# Reshaping a minibinder against a Sphingomonas PadR regulator

The starting design is an 82-residue minibinder that rests two helices against a PadR family transcriptional regulator from Sphingomonas.

Target: MTGSVTSFGGDAAMDDQLVELAILGILAERSEVYPPYLVSELRRRAPMLRVELVGPVLERLWRERRVARLWHRYLLPDRVPTVRARWLSMIEHSRTSRAAREAAGAAYDDGQALLQTWDGWRIGAVDA

Starting design: MKEIDKNVVLLLAFFDSDANIDEEKGEITFYLDEKRYVKVKDGKFYDENGKEISAKTFLQKLKKYAKKNSPALLGIVEQLMQ

Predicted starting complex, target first:
Amino acid sequence: MTGSVTSFGGDAAMDDQLVELAILGILAERSEVYPPYLVSELRRRAPMLRVELVGPVLERLWRERRVARLWHRYLLPDRVPTVRARWLSMIEHSRTSRAAREAAGAAYDDGQALLQTWDGWRIGAVDA
Amino acid sequence: MKEIDKNVVLLLAFFDSDANIDEEKGEITFYLDEKRYVKVKDGKFYDENGKEISAKTFLQKLKKYAKKNSPALLGIVEQLMQ
Repeated sequence: MTGSVTSFGGDAAMDDQLVELAILGILAERSEVYPPYLVSELRRRAPMLRVELVGPVLERLWRERRVARLWHRYLLPDRVPTVRARWLSMIEHSRTSRAAREAAGAAYDDGQALLQTWDGWRIGAVDA
Repeated sequence: MKEIDKNVVLLLAFFDSDANIDEEKGEITFYLDEKRYVKVKDGKFYDENGKEISAKTFLQKLKKYAKKNSPALLGIVEQLMQ
């Protein structure tokens, strides 16, 4: 660590890696996050980061199955059982057809891993 | 194992409210508790006794701190230790 300890290099691969680490850190802190919240948190906590990379990095992490996606929200894969249980409980207790269809729609837009994990979406997608 | 370069150490410091960045000395100090810390200078890590420690030992110490104090920092440290 010499010279400017508060400046990041201009290497695009490094910028991508730093945003990835920061995203994963925030996801470790929250059960699931909405991307605008993620951008806001990165700006607040690590203002040196290139927050325009959040979208592309999230997309890559999703393609790599390192994050899961539910209705425009992102979460770590190890949180899926907990979130699935919470969504199933919420769907069961508030079985309005609209709320259930919206929740099921978000899960349906999720990548392959979440679809395979979220058997409860048939429950939430049951025509109410 | 991921290597830890200066940019990653700086990111860790920004996610750690108990870290201090001293630009004049070129040092970053990660305070772990009232008596223990890790100082980072010139790409090397030193404990509170001035003993040089490995990057792995630094991450292990920081992980212990983060488990009690910062879920976000813990998440980053765990990614680095994979």

Every structure and binding outcome here is computed, not measured.

On binder helix 1, Asn7, Leu10, Leu11, Phe14 and Phe15 cover a largely hydrophobic target surface that includes Leu18, Leu21 and Met48. Binder helix 3 lies along the target from Leu21 to Glu29. Each variant is made from the working design, the best so far, and compared with it.

## Ile28 to Glu, Leu80 to Met

Binder Ile28, on strand 2, has no steady target contact, while Leu80, on helix 3, touches target Leu21. Do these replacements strengthen predicted binding?

Prediction: No, binding is expected to weaken. The variant cannot be placed confidently. Glutamate may unsettle the binder's fold, or flexible methionine may fit Leu21 less well. The starting design remains the working design.

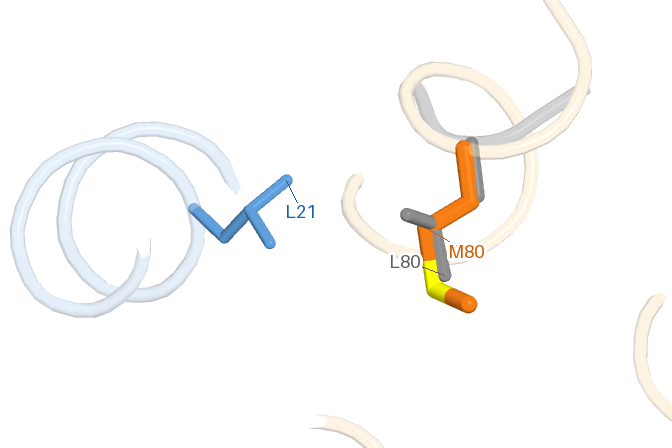
Leu80 to Met beside target Leu21, overlaid on the earlier pose, with the old side chain gray, the new orange and target residues blue. Dashes in these pictures mark polar contacts in a single prediction; the description keeps to bonds found in a majority of the models.

## Phe15 to Met, Leu80 to Phe

Binder Phe15 rests against target Ala22, Ile26 and Arg45, and binder Leu80 against target Leu21. Would these replacements leave predicted binding unaffected?

Prediction: No, modelled binding drops. No reliable pose emerges. Both positions stay hydrophobic, which suggests that shape matters at one or both.

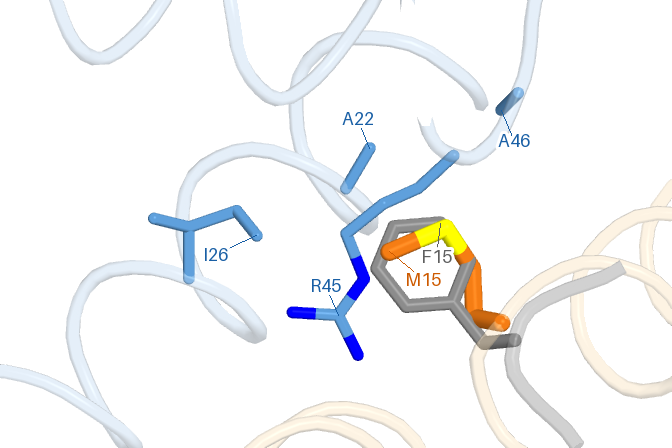
Phe15 to Met, overlaid on the earlier pose, with target Ala22, Ile26 and Arg45.

## Asn7 to Tyr, Ile21 to Asn

Binder Asn7 touches target Phe8, Met14 and Leu18 and hydrogen bonds to the Gly9 backbone. Binder Ile21, on strand 1, lacks steady target contact. How would these replacements change the interaction?

Prediction: They would weaken it, leaving the pose uncertain. Tyrosine may be too bulky here, or asparagine may destabilize the strand.

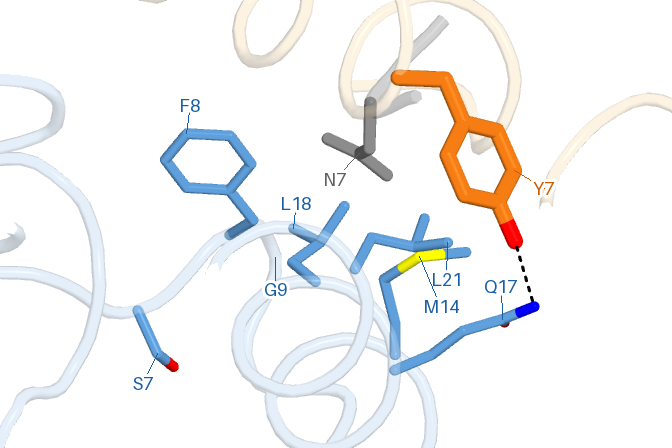
Asn7 to Tyr with target Phe8, Gly9, Met14 and Leu18.

## Lys6 to Arg, Glu23 to Ala

Neither binder Lys6, on helix 1, nor Glu23, in a loop, steadily touches the target. Do these replacements strengthen predicted binding?

Prediction: No, computed binding gets weaker. The complex is poorly defined, and the contacts do not explain why.

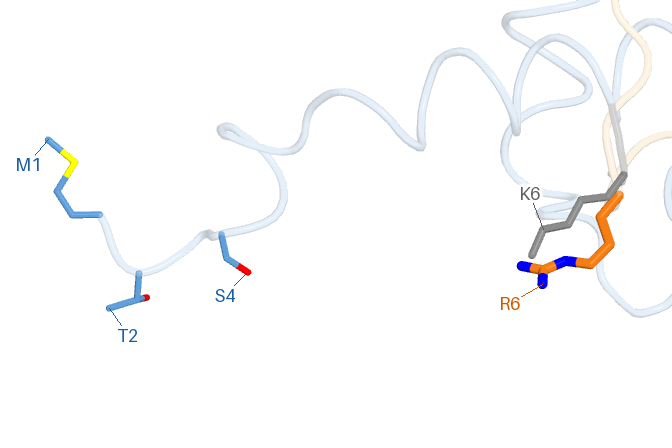
Lys6 to Arg with target Met1, Thr2 and Ser4.

## Phe15 to Trp, Leu80 to Ile

Binder Phe15 meets target Ala22, Ile26 and Arg45, while binder Leu80 meets target Leu21. Is it true that these replacements leave predicted binding unaffected?

Prediction: No, binding is expected to drop. No dependable placement results. The larger ring may crowd its site, or isoleucine, branched near the backbone, may suit the helix less.

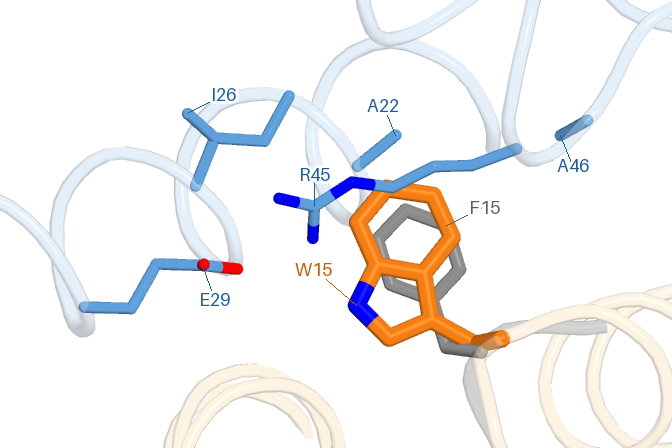
Phe15 to Trp with target Ala22, Ile26, Glu29 and Arg45.

## Phe14 to Glu, Glu23 to Leu

Binder Phe14 leans on target Met48, and binder Glu23 has no steady target partner. How would these replacements change the interaction?

Prediction: They would weaken it, with no clear pose. A short carboxylate plausibly covers Met48 less well than a ring, though the loop replacement may contribute.

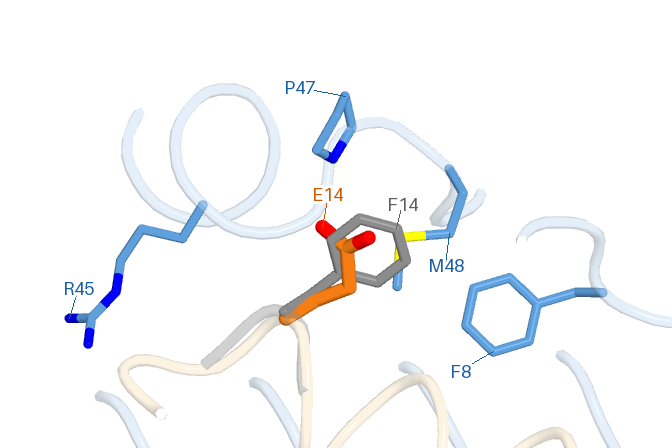
Phe14 to Glu, overlaid on the earlier pose, with target Arg45, Pro47 and Met48.

## Asn7 to Ser, Phe14 to Tyr

Binder Asn7 contacts target Phe8, Gly9, Met14 and Leu18, while binder Phe14 reaches only target Met48. Do these replacements strengthen predicted binding?

Prediction: Yes, modelled binding is far stronger, and this becomes the working design. Ser7 keeps target Met14 and Leu18 but gives up Phe8 and the Gly9 hydrogen bond. Tyr14 spreads across target Arg45, Ala46, Pro47 and Met48. Binder Val8 also gains target Leu21, and binder Leu11 gains target Met48.

A smaller serine may let helix 1 settle more snugly, while tyrosine's polar tip may suit the target loop's backbone. Neither replacement can be credited alone.

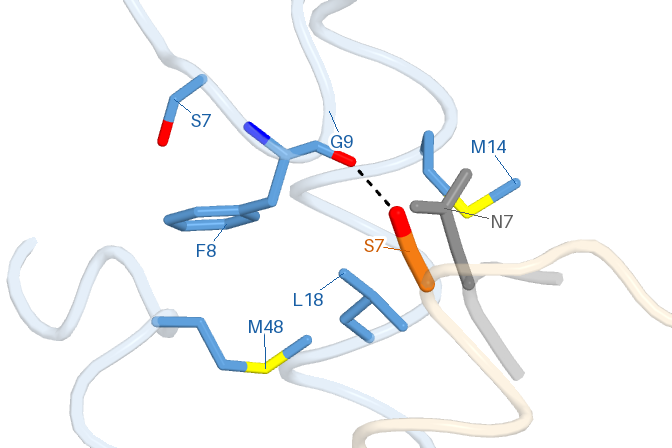
Asn7 to Ser with target Phe8, Gly9, Met14 and Leu18.

## Tyr14 to Arg, Ile76 to Leu

Binder Tyr14 spans target Arg45 through Met48, and binder Ile76, on helix 3, touches target Leu21 and Gly25. Would these replacements leave predicted binding unaffected?

Prediction: No, computed binding drops sharply. The binder finds no convincing position. Arginine removes the ring and may repel target Arg45, while leucine may alter the fit of helix 3.

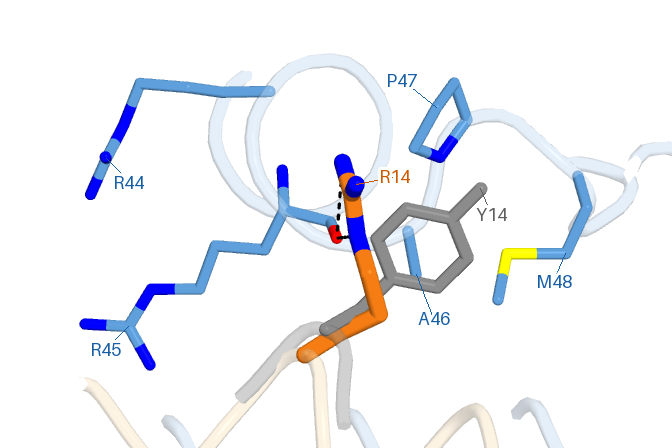
Tyr14 to Arg with target Arg44 through Met48.

## Asp5 to Thr, Tyr14 to Phe

Binder Asp5, in a loop, touches target Met14, while binder Tyr14 covers target Arg45 through Met48. How would these replacements change the interaction?

Prediction: They would weaken it. Thr5 retains target Met14, but Phe14 holds only Met48. Binder Val8 loses target Leu21, and binder Leu10 loses target Met48. The reduced coverage suggests that tyrosine's hydroxyl helps seat the ring, although Thr5 may share responsibility.

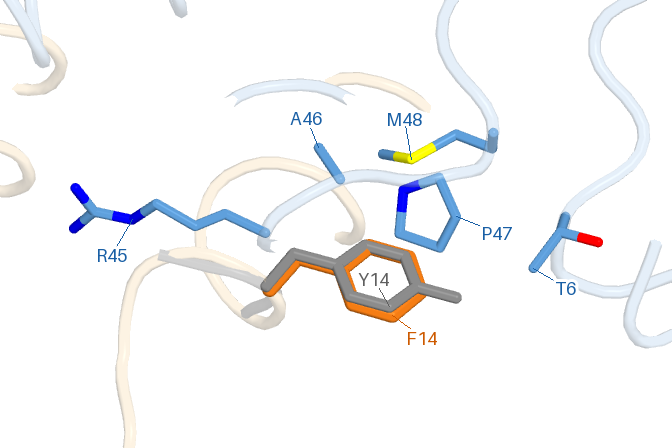
Tyr14 to Phe with target Arg45 through Met48.

## Leu11 to Phe, Phe15 to Glu

Binder Leu11 nestles among target Leu18, Leu21, Met48 and Leu49. Binder Phe15 meets target Ala22, Ile26 and Arg45. Do these replacements strengthen predicted binding?

Prediction: No, binding is expected to be far weaker. No trustworthy pose remains. Phenylalanine may overfill leucine's site, and glutamate, though it could pair with Arg45, would put charge against nonpolar Ala22 and Ile26.

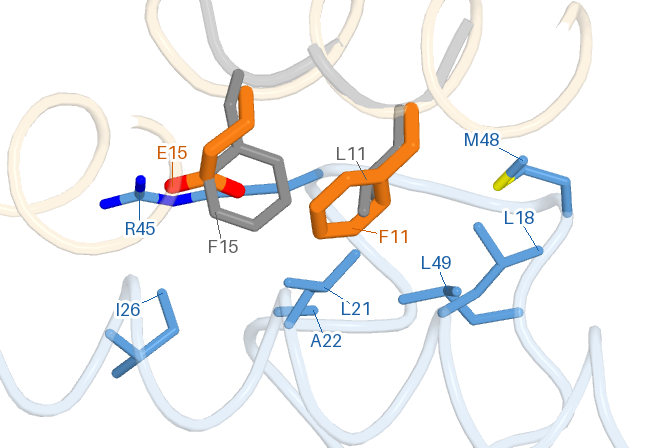
Leu11 to Phe and Phe15 to Glu, overlaid on the earlier pose, with target Leu18, Ile26, Arg45 and Leu49.

## Leu11 to Ile, Ala72 to Gln

Binder Leu11 contacts target Leu18, Leu21, Met48 and Leu49. Binder Ala72, on helix 3, faces target Gly25 and Glu29. Is it true that these replacements leave predicted binding unaffected?

Prediction: No, modelled binding falls steeply, and the pose is unresolved. Glycine lets helices approach closely, so glutamine may lack room. Isoleucine's different branching could also disturb packing.

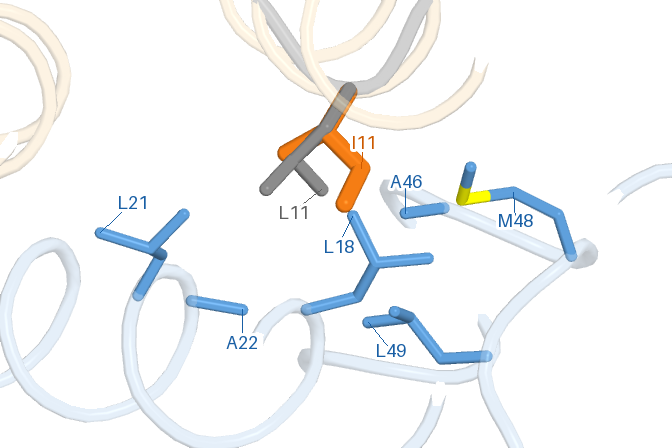
Leu11 to Ile, overlaid on the earlier pose, with target Leu18, Leu21, Met48 and Leu49.

## Asp5 to Phe, Ala72 to Ile

Binder Asp5 touches target Met14, and binder Ala72 lies against target Gly25 and Glu29. How would these replacements change the interaction?

Prediction: They would greatly weaken it, leaving no credible placement. Extra bulk at position 72 may again wedge the helices apart, though losing Asp5 just before helix 1 could also matter.

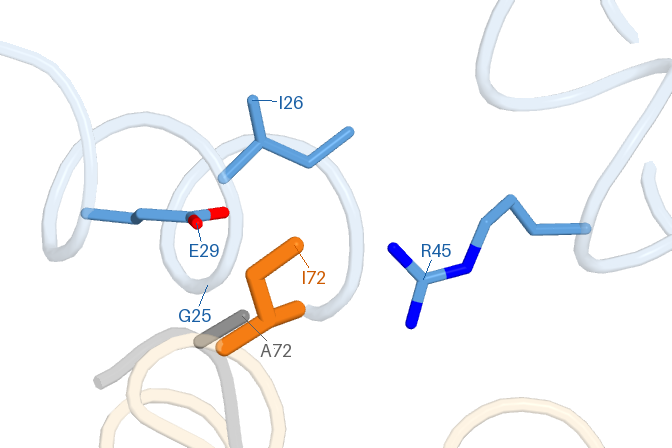
Ala72 to Ile with target Gly25, Ile26 and Glu29.

## Gly75 to Ala, Gln82 to Lys

Binder Gly75, on helix 3, grazes target Ala28, while the binder's terminal Gln82 makes no steady target contact. Do these replacements strengthen predicted binding?

Prediction: Yes, computed binding strengthens, and both join Ser7 and Tyr14 in the working design. Ala75 lightly brushes target Leu24, Gly25 and Ala28, and Lys82 has no steady target partner. Binder Val8 trades target Leu21 for Met14, and binder Pro71 loses target Glu29.

These contacts explain little of the gain. Alanine favors helices more than glycine and may steady helix 3, but lysine could contribute too.

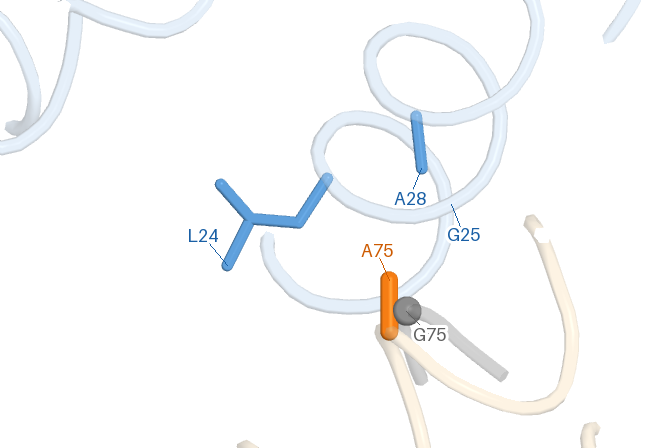
Gly75 to Ala with target Leu24, Gly25 and Ala28.

## Leu11 to Val, Tyr14 to Phe

Binder Leu11 touches target Leu18, Leu21, Met48 and Leu49, and binder Tyr14 now covers target Ala46, Pro47 and Met48. Would these replacements leave predicted binding unaffected?

Prediction: No, a large drop is expected. Val11 reaches only target Leu18, Phe14 loses target Pro47, and binder Val8 loses target Met14. Valine seems too short for the hydrophobic cluster, and removing the hydroxyl may add to the cost.

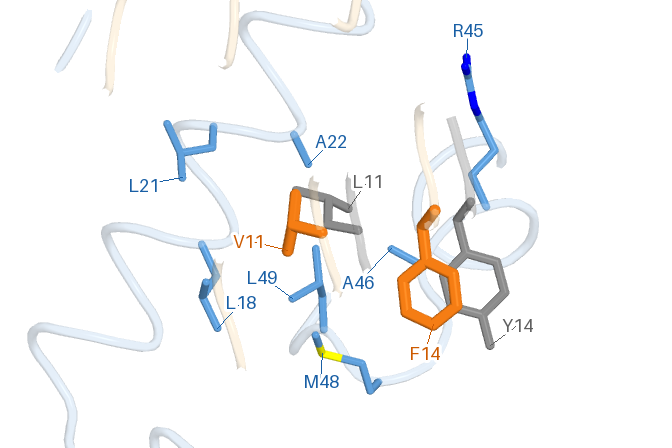
Leu11 to Val and Tyr14 to Phe with target Leu18, Leu21, Ala46 and Met48.

## Ser7 to Tyr, Tyr14 to His

Binder Ser7 sits against target Met14 and Leu18, and binder Tyr14 against target Ala46 through Met48. How would these replacements change the interaction?

Prediction: They would weaken it greatly. Tyr7 only skims target Leu18, and binder Val8 loses target Met14. His14 keeps target Met48 and hydrogen bonds to the Arg45 backbone but loses Ala46 and Pro47. The new bond apparently cannot offset the lost packing.

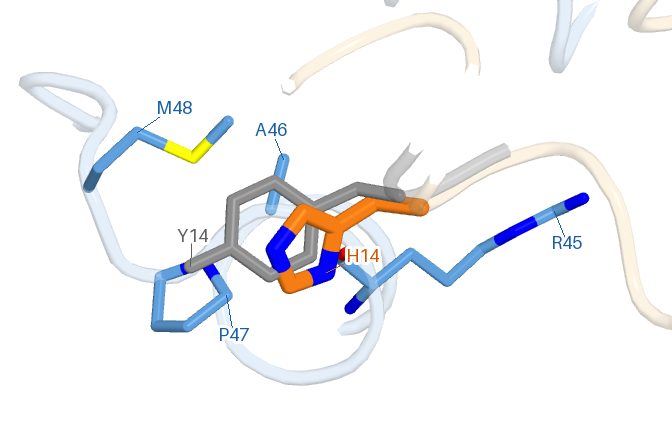
Tyr14 to His with target Arg45 through Met48.

## Ser7 to Phe, Gln79 to Trp

Binder Ser7 meets target Met14 and Leu18, while binder Gln79, on helix 3, meets target Leu21 and Leu24. Do these replacements strengthen predicted binding?

Prediction: No, modelled binding is far weaker, with no reliable pose. A ring may crowd position 7, as suspected for tyrosine, though tryptophan could also obstruct helix 3.

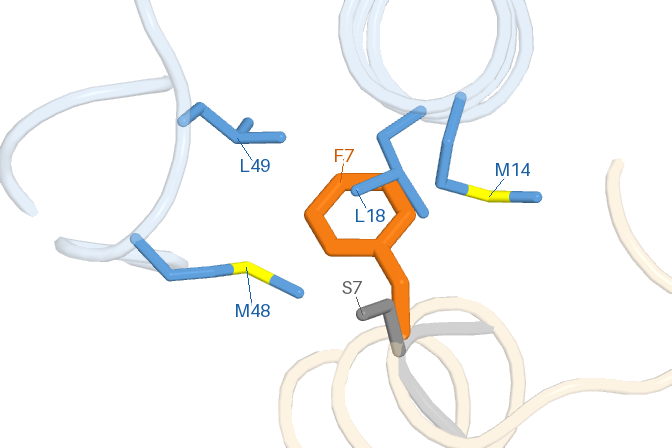
Ser7 to Phe, overlaid on the earlier pose, with target Met14 and Leu18.

## Leu11 to Phe, Phe15 to Lys

Binder Leu11 lies among target Leu18, Leu21, Met48 and Leu49, and binder Phe15 against target Ala22, Ile26 and Arg45. Would these replacements leave predicted binding unaffected?

Prediction: No, computed binding drops sharply, and the placement is uncertain. Phenylalanine may again be too large at position 11, while lysine sacrifices a ring and may repel Arg45.

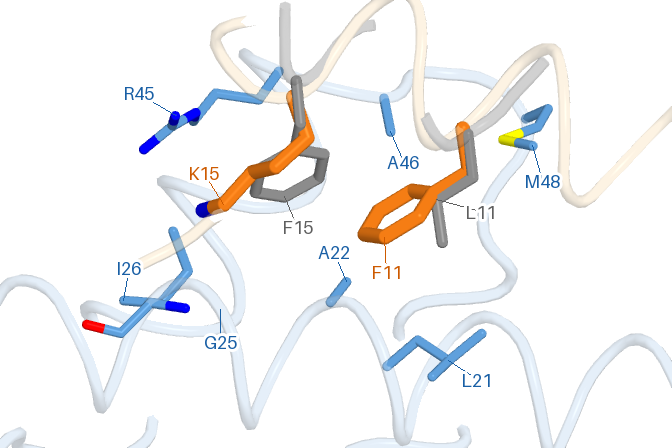
Leu11 to Phe and Phe15 to Lys, overlaid on the earlier pose, with target Leu21, Ala22, Ile26 and Arg45.

## The final design and what the target wants

The best design carries Asn7 to Ser, Phe14 to Tyr, Gly75 to Ala and Gln82 to Lys. It is predicted to bind far better than the start, with a confidently modelled interface.

Final design: MKEIDKSVVLLLAYFDSDANIDEEKGEITFYLDEKRYVKVKDGKFYDENGKEISAKTFLQKLKKYAKKNSPALLAIVEQLMK

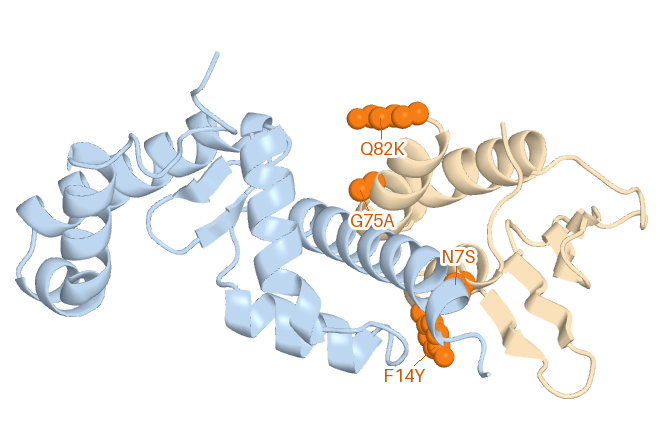
The final complex, with the target pale blue, the binder pale orange and side chains that differ from the start as orange spheres.

Because replacements come in pairs, each positional preference is an inference. On binder helix 1, the predictions favor a small Ser7 against target Met14 and Leu18, and Leu11 among target Leu18, Leu21, Met48 and Leu49. They favor Tyr14 along the target's Ala46 to Met48 loop, and Phe15 against target Ala22, Ile26 and Arg45.

On binder helix 3, they favor alanines at 72 and 75 near target Gly25, with Ile76, Gln79 and Leu80 retained around target Leu21.

The predictions discourage rings at binder position 7, bulk at 72, charge at 14 or 15, and reshaping the side chains at 11, 15 or 80. This surface appears to want hydrophobic side chains of closely matched shape.